The target is a TonB C-terminal domain-containing protein from Sphingomonas, or possibly one domain of it. The site is a hydrophobic patch of strands, bordered by a helix and by loops rich in proline and charged residues.

Target sequence: MIVAMAMAAIALPASAQQEPKAQISGEVMRTLFGPDNYPPSALRAGEQGRVIVDLEIDAAGRVTECKVVEAASQNLAIQTCRLTVTGAGLFSPAKDAQGKPVPSRYSLRIRWQLPGGGGSEDPAIMPVTLRLVAEPDGRVLKCEGGRPSQQPLVARSGPMCDGIARRLIDAITRQTGKPVTRRFEGRFLIDYAPNAAAHDPALWPKDLTLLSDMNVTYGVTSEGRFIDCKRDLRLWEKGMPIPSPCGGQTETGPGATPAIAVSQVDALVRLGYRFPSEE

The starting design is a 91-residue helical minibinder: MEELLEEILERIDDEETRDAVRDAYEFKKELERELLEEFGDNPRKARYYTIPVMAFFAFAVLLILSSKGDPDIEEIADRLFRYFAREAARL

The two are predicted to dock like this:
């Protein structure tokens, strides 16, 4: 008893007692993790549920580190940490027995709940296309472009169409090994499909000969970096370089938070041509 | 984007090619204006639609500038894609 009391009772020092705790008000919590701050990618995907993070909070009440313990989704985890690390005046710091502010750890448990039962009007796909008709000498007879899912393509003329037509002639010549001797139609499609949306196959007529055909899938961080890039290169026109699909950089270094995507993208790129039927 | 466009234009010696790149940028701006007119009271939705417009512009510039083994065009492409990745992240 005395040995245990002397060691345990004396060793029951103030340090083994109650740890100081930081404070955050319920009103701040509701505003910060409310509908105005819901991640758009989580809204589109119908994601909701619990996130638990461990925070390091300094003596000024600022969050200096956020570690995800549990999350209903990656998008919700990213937003939870982002809001706590970038927010100002969120926490009152922990105070010691003398009332002095001290650093502390805080286990934050929040529940993201979809506003209004999770309805969303965000589009499933976002195509942009250009269609042109040109002569073998590069003269453009017709050029039209736009967003085909919403509106008819808009007629245009000008140096962009001329430049694209000349490059199409070069590309066709390289692919076939023969000069272009007939009027042709060229088509260029970008179709950006966020968060597992499906591309619409009607956007690309089956009778076009492909010059380039590629998908790039990637996550995008809050800082604009690409992560987890995957390129599915099925065909590429030899005279056009492929940009690095992950030209962004991940944060590296001691203590850096792992890169977490706020959105996912599947980008389809197609370039092609056809010769019209006999007059 | 204006600063990046000017840097790209400074690297081009051919006036026809410079004009084609400028016209591609004007087309990009035209499509962005259409989005603002169509979705002006829902800026978040309008911004989602600008992402493929920016990707289209980047690839249109690459197509206009493409040449065999030109190392400068690969750098231009990387800078364009990094720019639109940052804009996408602001959703």
């Amino acid at each position: 008893m005395i040995v245990a009391m002397a060691m345990a009772a004396i060793a029951l020092p103030a340090s083994a007692q109650q740890e100081p705790k930081a404070q955050i008000s319920g009103e701040v919590m509701r505003t910060l993790f409310g509908p105005d701050n819901y991640p758009p990618s989580a809204l589109r995907a119908g994601e909701q549920g619990r996130v638990i993070v461990d925070l390091e909070i300094d003596a000024a009440g600022r969050v200096t580190e956020c570690k995800v313990v549990e999350a209903a989704s990656q998008n919700l985890a990213i937003q939870t940490c982002r809001l706590t690390v970038t927010g100002a005046g969120l926490f009152s710091p922990a105070k010691d027995a003398q009332g002095k502010p001290v650093p502390s750890r805080y286990s934050l448990r929040i529940r993201w709940q979809l506003p209004g039962g999770g309805g969303s009007e965000d589009p499933a796909i976002m195509p942009v296309t250009l269609r042109l008709v040109a002569e073998p000498d590069g003269r453009v007879l017709k050029c039209e472009g736009g967003r085909p899912s919403q509106q008819p393509l808009v007629a245009r003329s000008g140096p962009m169409c001329d430049g694209i037509a000349r490059r199409l002639i070069d590309a066709i010549t390289r692919q076939t090994g023969k000069p272009v001797t007939r009027r042709f139609e060229g088509r260029f499609l970008i179709d950006y499909a966020p968060n597992a949306a499906a591309h619409d196959p009607a956007l690309w007529p089956k009778d076009l000969t492909l010059l380039s055909d590629m998908n790039v899938t990637y996550g995008v961080t809050s800082e604009g970096r690409f992560i987890d890039c995957k390129r599915d290169l099925r065909l590429w026109e030899k005279g056009m370089p492929i940009p690095s699909p992950c030209g962004g950089q991940t944060e590296t270094g001691p203590g850096a938070t792992p890169a977490i995507a706020v959105s996912q993208v599947d980008a389809l790129v197609r370039l092609g041509y056809r010769f019209p039927s006999e007059e | 984007m204006e600063e990046l466009l000017e840097e790209i234009l400074e690297r081009i010696d051919d006036e026809e090619t410079r004009d084609a790149v400028r016209d591609a940028y004007e087309f990009k701006k035209e499509l962005e204006r259409e989005l603002l007119e169509e979705f002006g009271d829902n800026p978040r939705k309008a911004r989602y639609y600008t992402i493929p417009v920016m990707a289209f512009f980047a690839f249109a510039v690459l197509l206009i500038l493409s040449s065999k083994g030109d190392p400068d065009i690969e750098e231009i492409a990387d800078r364009l894609f990094r720019y639109f990745a940052r804009e996408a992240a602001r959703l």

Every structure and outcome here reflects a computed picture of the interface, not an experiment.

Binder helix 3 lies across the strands, helix 2 runs past target R147, R156 and M160, and helix 4 meets target P241 and P243. Each round mutates the incumbent, meaning the best design so far.

## Round 1: F27L, F56Q, I73T

The binder is changed by F27L, F56Q and I73T, and what follows is a large predicted loss of binding. The pose shifts, and binder L27 keeps target M160 but loses G145 and R156. Binder F56 rests against target V128, L130, F188 and I190, whereas Q56 reaches only V128. T73 still meets target P241. A polar amide in a greasy patch is a plausible culprit, though the mutations are not separated. The starting design stays.

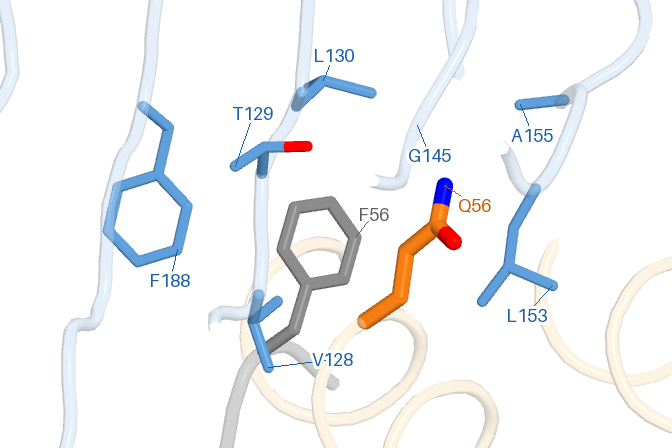
F56Q near target V128, L130 and F188, with the old side chain gray, the new one orange and target residues blue. Throughout, dashed lines are the polar contacts of just the one model drawn; the text goes by what most predictions agree on, which may be fewer bonds.

## Round 2: E16H, D23V, E34Q

With E16H, D23V and E34Q, predicted binding weakens. Binder D23 forms a salt bridge with target R156 and a hydrogen bond to the M160 backbone, and valine can do neither. Binder E30 also loses its bridge to R156. These losses probably outweigh the new hydrogen bond from H16 to target R166, while position 34 remains peripheral. Nothing is kept.

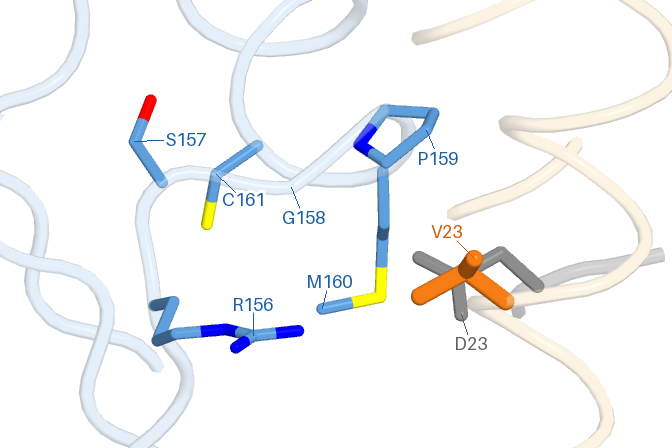
D23V beside target R156, P159 and M160.

## Round 3: D41G

After D41G, the binder is predicted to hold the target more tightly than the incumbent does, and it takes over. Neither residue at this loop position makes lasting contact with the target. The pose shifts, however, bringing binder Y48 and I51 against target F226, and binder L62 against target M240. Glycine's backbone freedom may let helix 3 seat better.

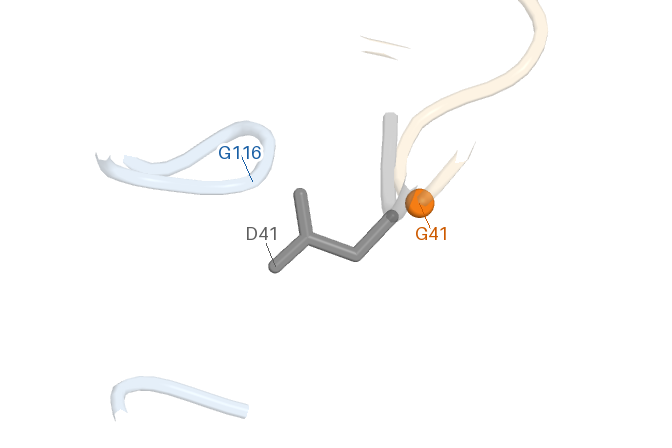
D41G with target G116, the old binder laid onto the new pose.

## Round 4: L91A

Against the incumbent, L91A likely ties on predicted binding. Shortening the binder's last residue gives up target E223 but retains R225, which suggests that leucine's bulk adds little here. The incumbent is unchanged.

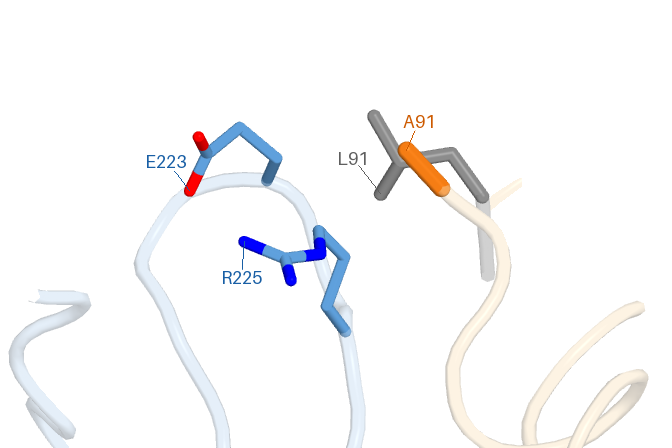
L91A near target E223 and R225, the old binder laid onto the new pose.

## Round 5: F27S, N42L, F56Y

The binder receives F27S, N42L and F56Y, and predicted binding is severely impaired. The variant cannot be placed reliably on the target, so there are no new contacts to read. Serine presumably cannot cover target G145, R156 and M160 as binder F27 does, and Y56 would bring a hydroxyl to the hydrophobic strands. Binder N42 has no stable contact to lose. The set is dropped.

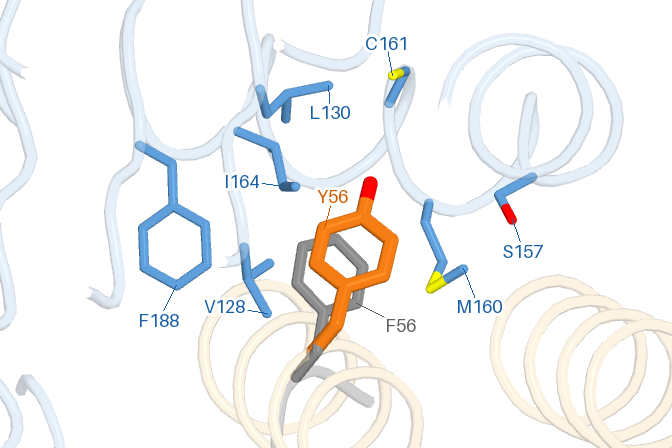
F56Y with target V128, L130, M160 and F188.

## Round 6: G40K, Y48R, L91A

With G40K, Y48R and L91A, predicted binding improves, and all three join D41G in the new incumbent. Binder Y48 lies against target F226 and V265. R48 instead forms a salt bridge with target E121, hydrogen bonds to the D122 backbone and touches G224. A positive charge beside this acidic loop is the likeliest explanation, since L91A alone is a tie. Binder K40 makes no persistent contact, but an indirect contribution cannot be excluded.

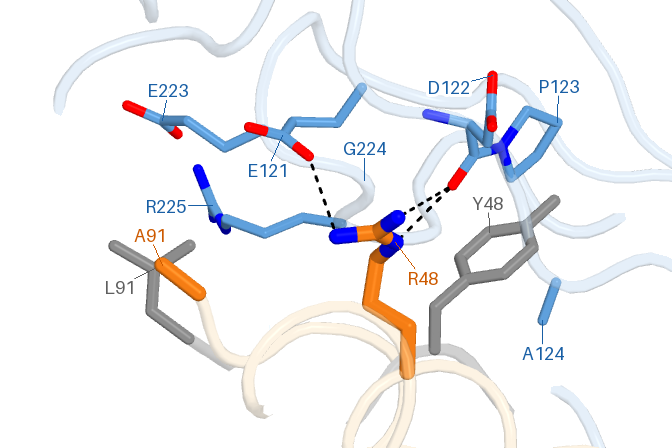
Y48R and L91A with target E121, D122, G224 and R225.

## Round 7: E34L, Y49E, R86Y

After E34L, Y49E and R86Y, the modelled grip is looser than the incumbent's, so none is kept. L34 forfeits a salt bridge to target R147. Binder E49 picks up that arginine and the target M126 backbone, but gives up the tyrosine's contact with A124 and its hydrogen bonds to the P123 and I125 backbone. Binder Y86 only grazes target F226. The relocated salt bridge apparently does not repay what is lost.

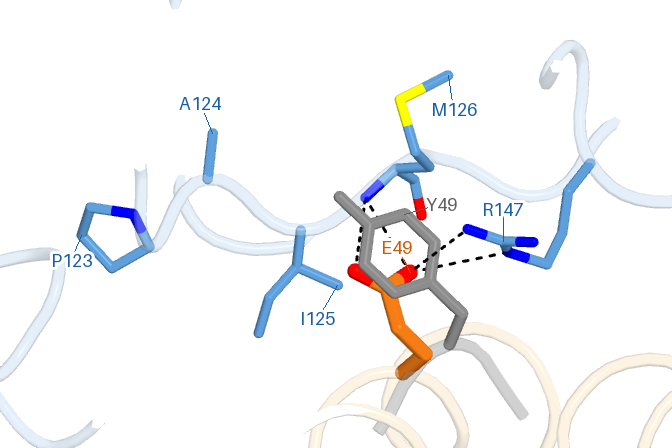
Y49E among target P123, A124, I125, M126 and R147.

## Round 8: F59W

Against the incumbent, F59W is expected to lose heavily on binding, and it is discarded. Binder F59, on helix 3, sits among target F188, I190, M214, W236, P243 and V269. Tryptophan keeps most of these but loses W236. The pose also shifts, and the bridge from binder E34 to target R147 breaks. The larger ring probably fits this pocket only by displacing the rest of the binder.

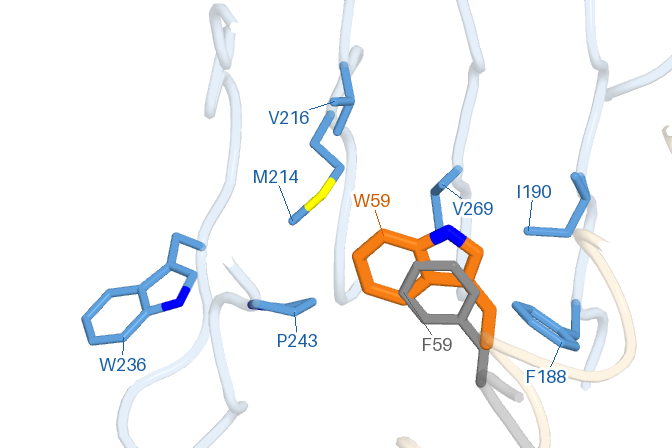
F59W among target F188, I190, M214, W236 and V269.

## Round 9: R48K, F56L, I73L

The binder is changed by R48K, F56L and I73L, with no net effect on predicted binding. In a shifted pose, K48 loses the bridge to target E121 but keeps a positive charge next to D122. Binder L56 still covers target V128, L130, F188 and I190, and binder L73 still meets target P241. Preserving charge and hydrophobicity seems sufficient in this combination. The incumbent stays.

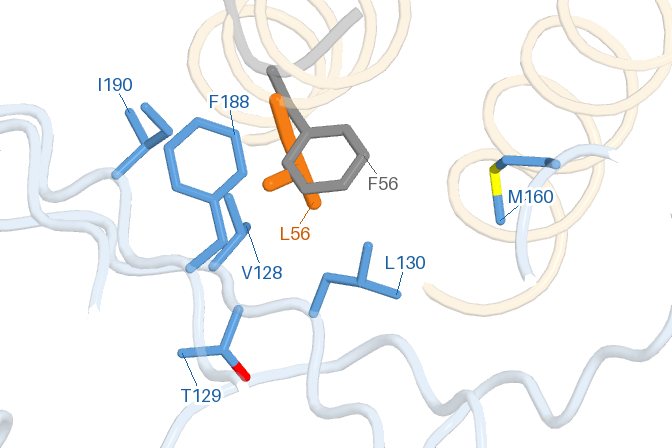
F56L against target V128, L130, F188 and I190.

## Round 10: L62I

With L62I, computed binding weakens sharply, so leucine is retained. Binder L62, on helix 3, leans on target M240 and P241, whereas isoleucine meets P243. Distant contacts go too, including the bridge from binder E34 to target R147. The side chains are the same size, so shape is the likely issue: branching next to the backbone may change how the helix sits against this loop.

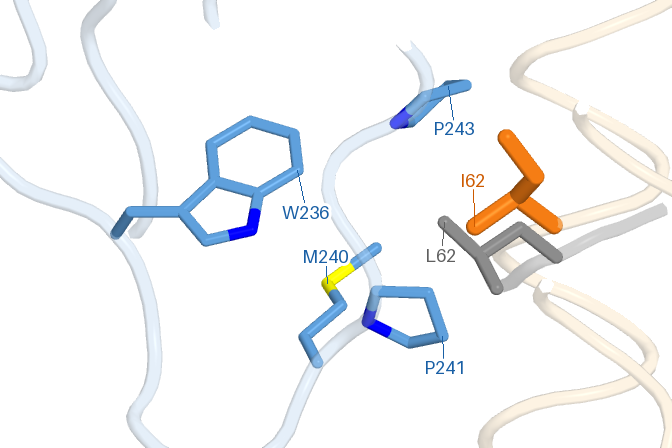
L62I near target W236, M240, P241 and P243.

## Round 11: D23E, F56Y, A88R

After D23E, F56Y and A88R, the binder is predicted to hold on far more loosely than the incumbent does. E23 keeps its charge yet loses the bridge to target R156, as does binder E30. Y56 loses target T129, L130 and I190. Binder R88 gains hydrogen bonds to target Y218 and the P245 backbone, but lacks alanine's backbone-to-backbone bond with F226. Any of these could matter, although F56Y also features in round 5's large loss. None carries forward.

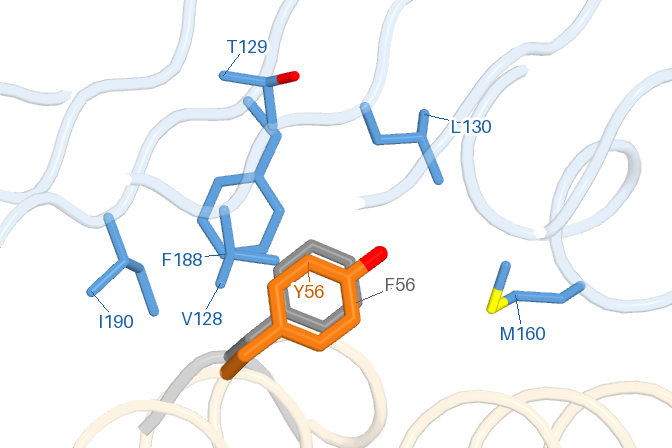
F56Y beside target V128, T129, L130, F188 and I190.

## Round 12: E16I

Against the incumbent, E16I likely loses on modelled binding and is not adopted. Both side chains merely brush target R166 from helix 2, so local contacts do not explain the result. Elsewhere, binder L35 parts from target M126, while binder S66 gains a hydrogen bond to target R167.

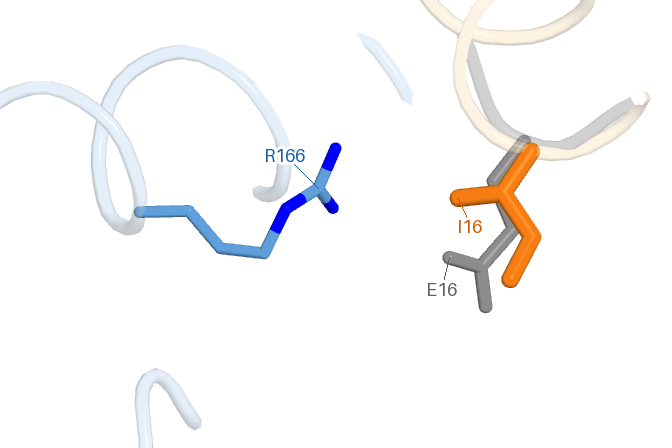
E16I next to target R166.

## Round 13: E34K, A55Q, A85L

The binder takes on E34K, A55Q and A85L, and the predicted result is impaired binding. Reversing the charge at 34 removes the bridge to target R147, and the lysine turns to target L153. Binder Q55 stays against target Y192, while binder L85 adds target F226 and Q249 to its contact with C246. The lost charge pair is a reasonable suspect, as in round 7, but extra bulk at 55 or 85 could contribute. The incumbent stands.

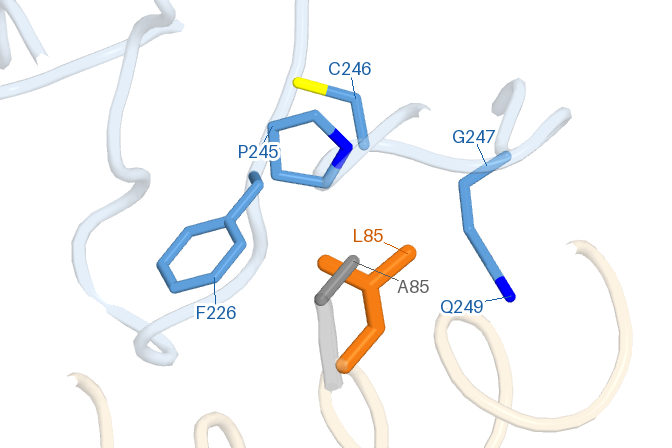
A85L near target F226, C246 and Q249, the old binder laid onto the new pose.

## Round 14: A88L

With A88L, predicted binding weakens, and alanine stays. Binder A88, on helix 4, nestles against target F226 closely enough for their backbones to hydrogen bond. Leucine loses that bond and reaches target V220 and V265 in a shifted pose. Arginine also loses it in round 11, suggesting that this close approach needs a small side chain.

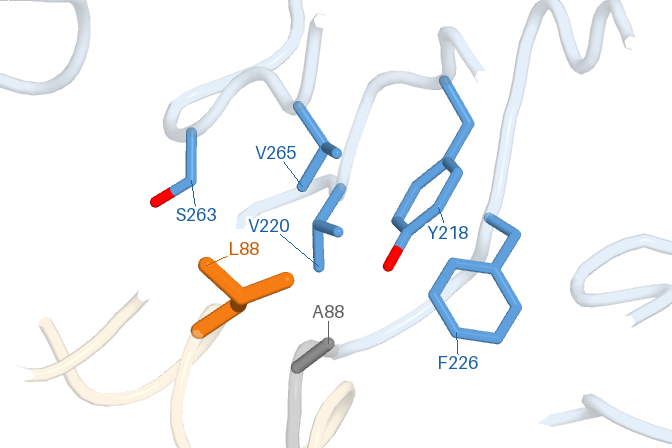
A88L among target V220, F226 and V265.

## Round 15: F81I

After F81I, the binder is expected to hold the target more loosely than the incumbent does. The ring of binder F81, on helix 4, spans target P243, S244 and P245, while isoleucine reaches only P243. Aromatic faces stack well against prolines, which may explain the difference. The mutation is dropped.

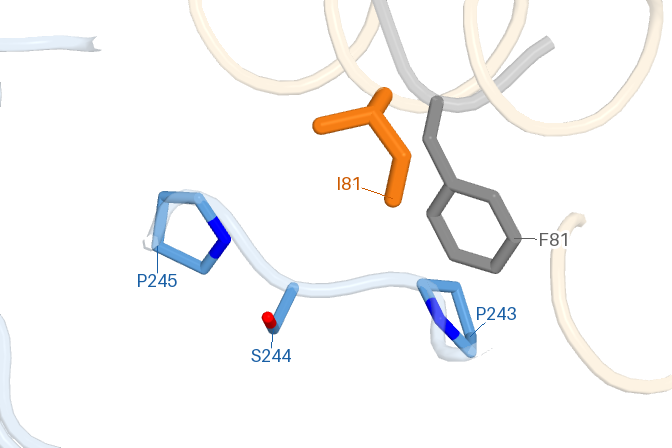
F81I beside target P243, S244 and P245.

## The final design and what the target wants

The best design overall comes from round 6. It carries G40K, D41G, Y48R and L91A, and its predicted binding is far better than the starting design's.

Final sequence: MEELLEEILERIDDEETRDAVRDAYEFKKELERELLEEFKGNPRKARRYTIPVMAFFAFAVLLILSSKGDPDIEEIADRLFRYFAREAARA

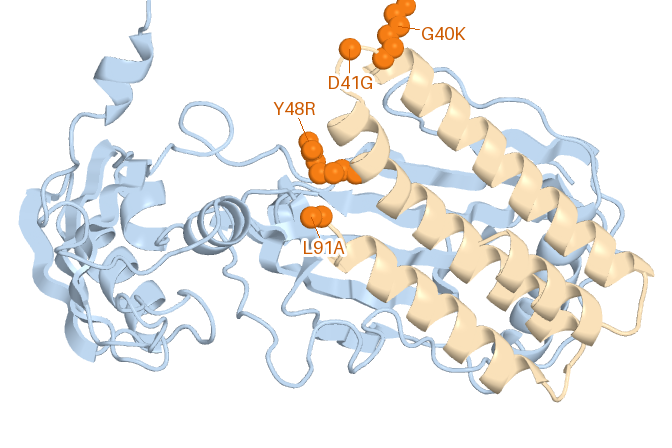
The final complex, with the target pale blue, the binder pale orange and side chains that differ from the start as orange spheres.

The predictions favor a closely fitted hydrophobic center on binder helix 3: phenylalanine at 59, leucine at 62, and phenylalanine or perhaps leucine at 56. On helix 4 they favor an aromatic ring at 81 against the target's prolines and a small residue at 88 beside target F226. Glycine at binder loop position 41 appears to help indirectly.

Around that center, the evidence comes from combined mutations and is less certain. It points to binder D23 and E34 facing target R156 and R147 respectively, aromatics at binder 27 and 49, and a positive charge at binder 48 near target E121 and D122.

The predictions argue against polar groups at binder 56, extra bulk at 59 or 88, isoleucine at 16, 62 or 81, and giving up the acidic partners of the target's arginines.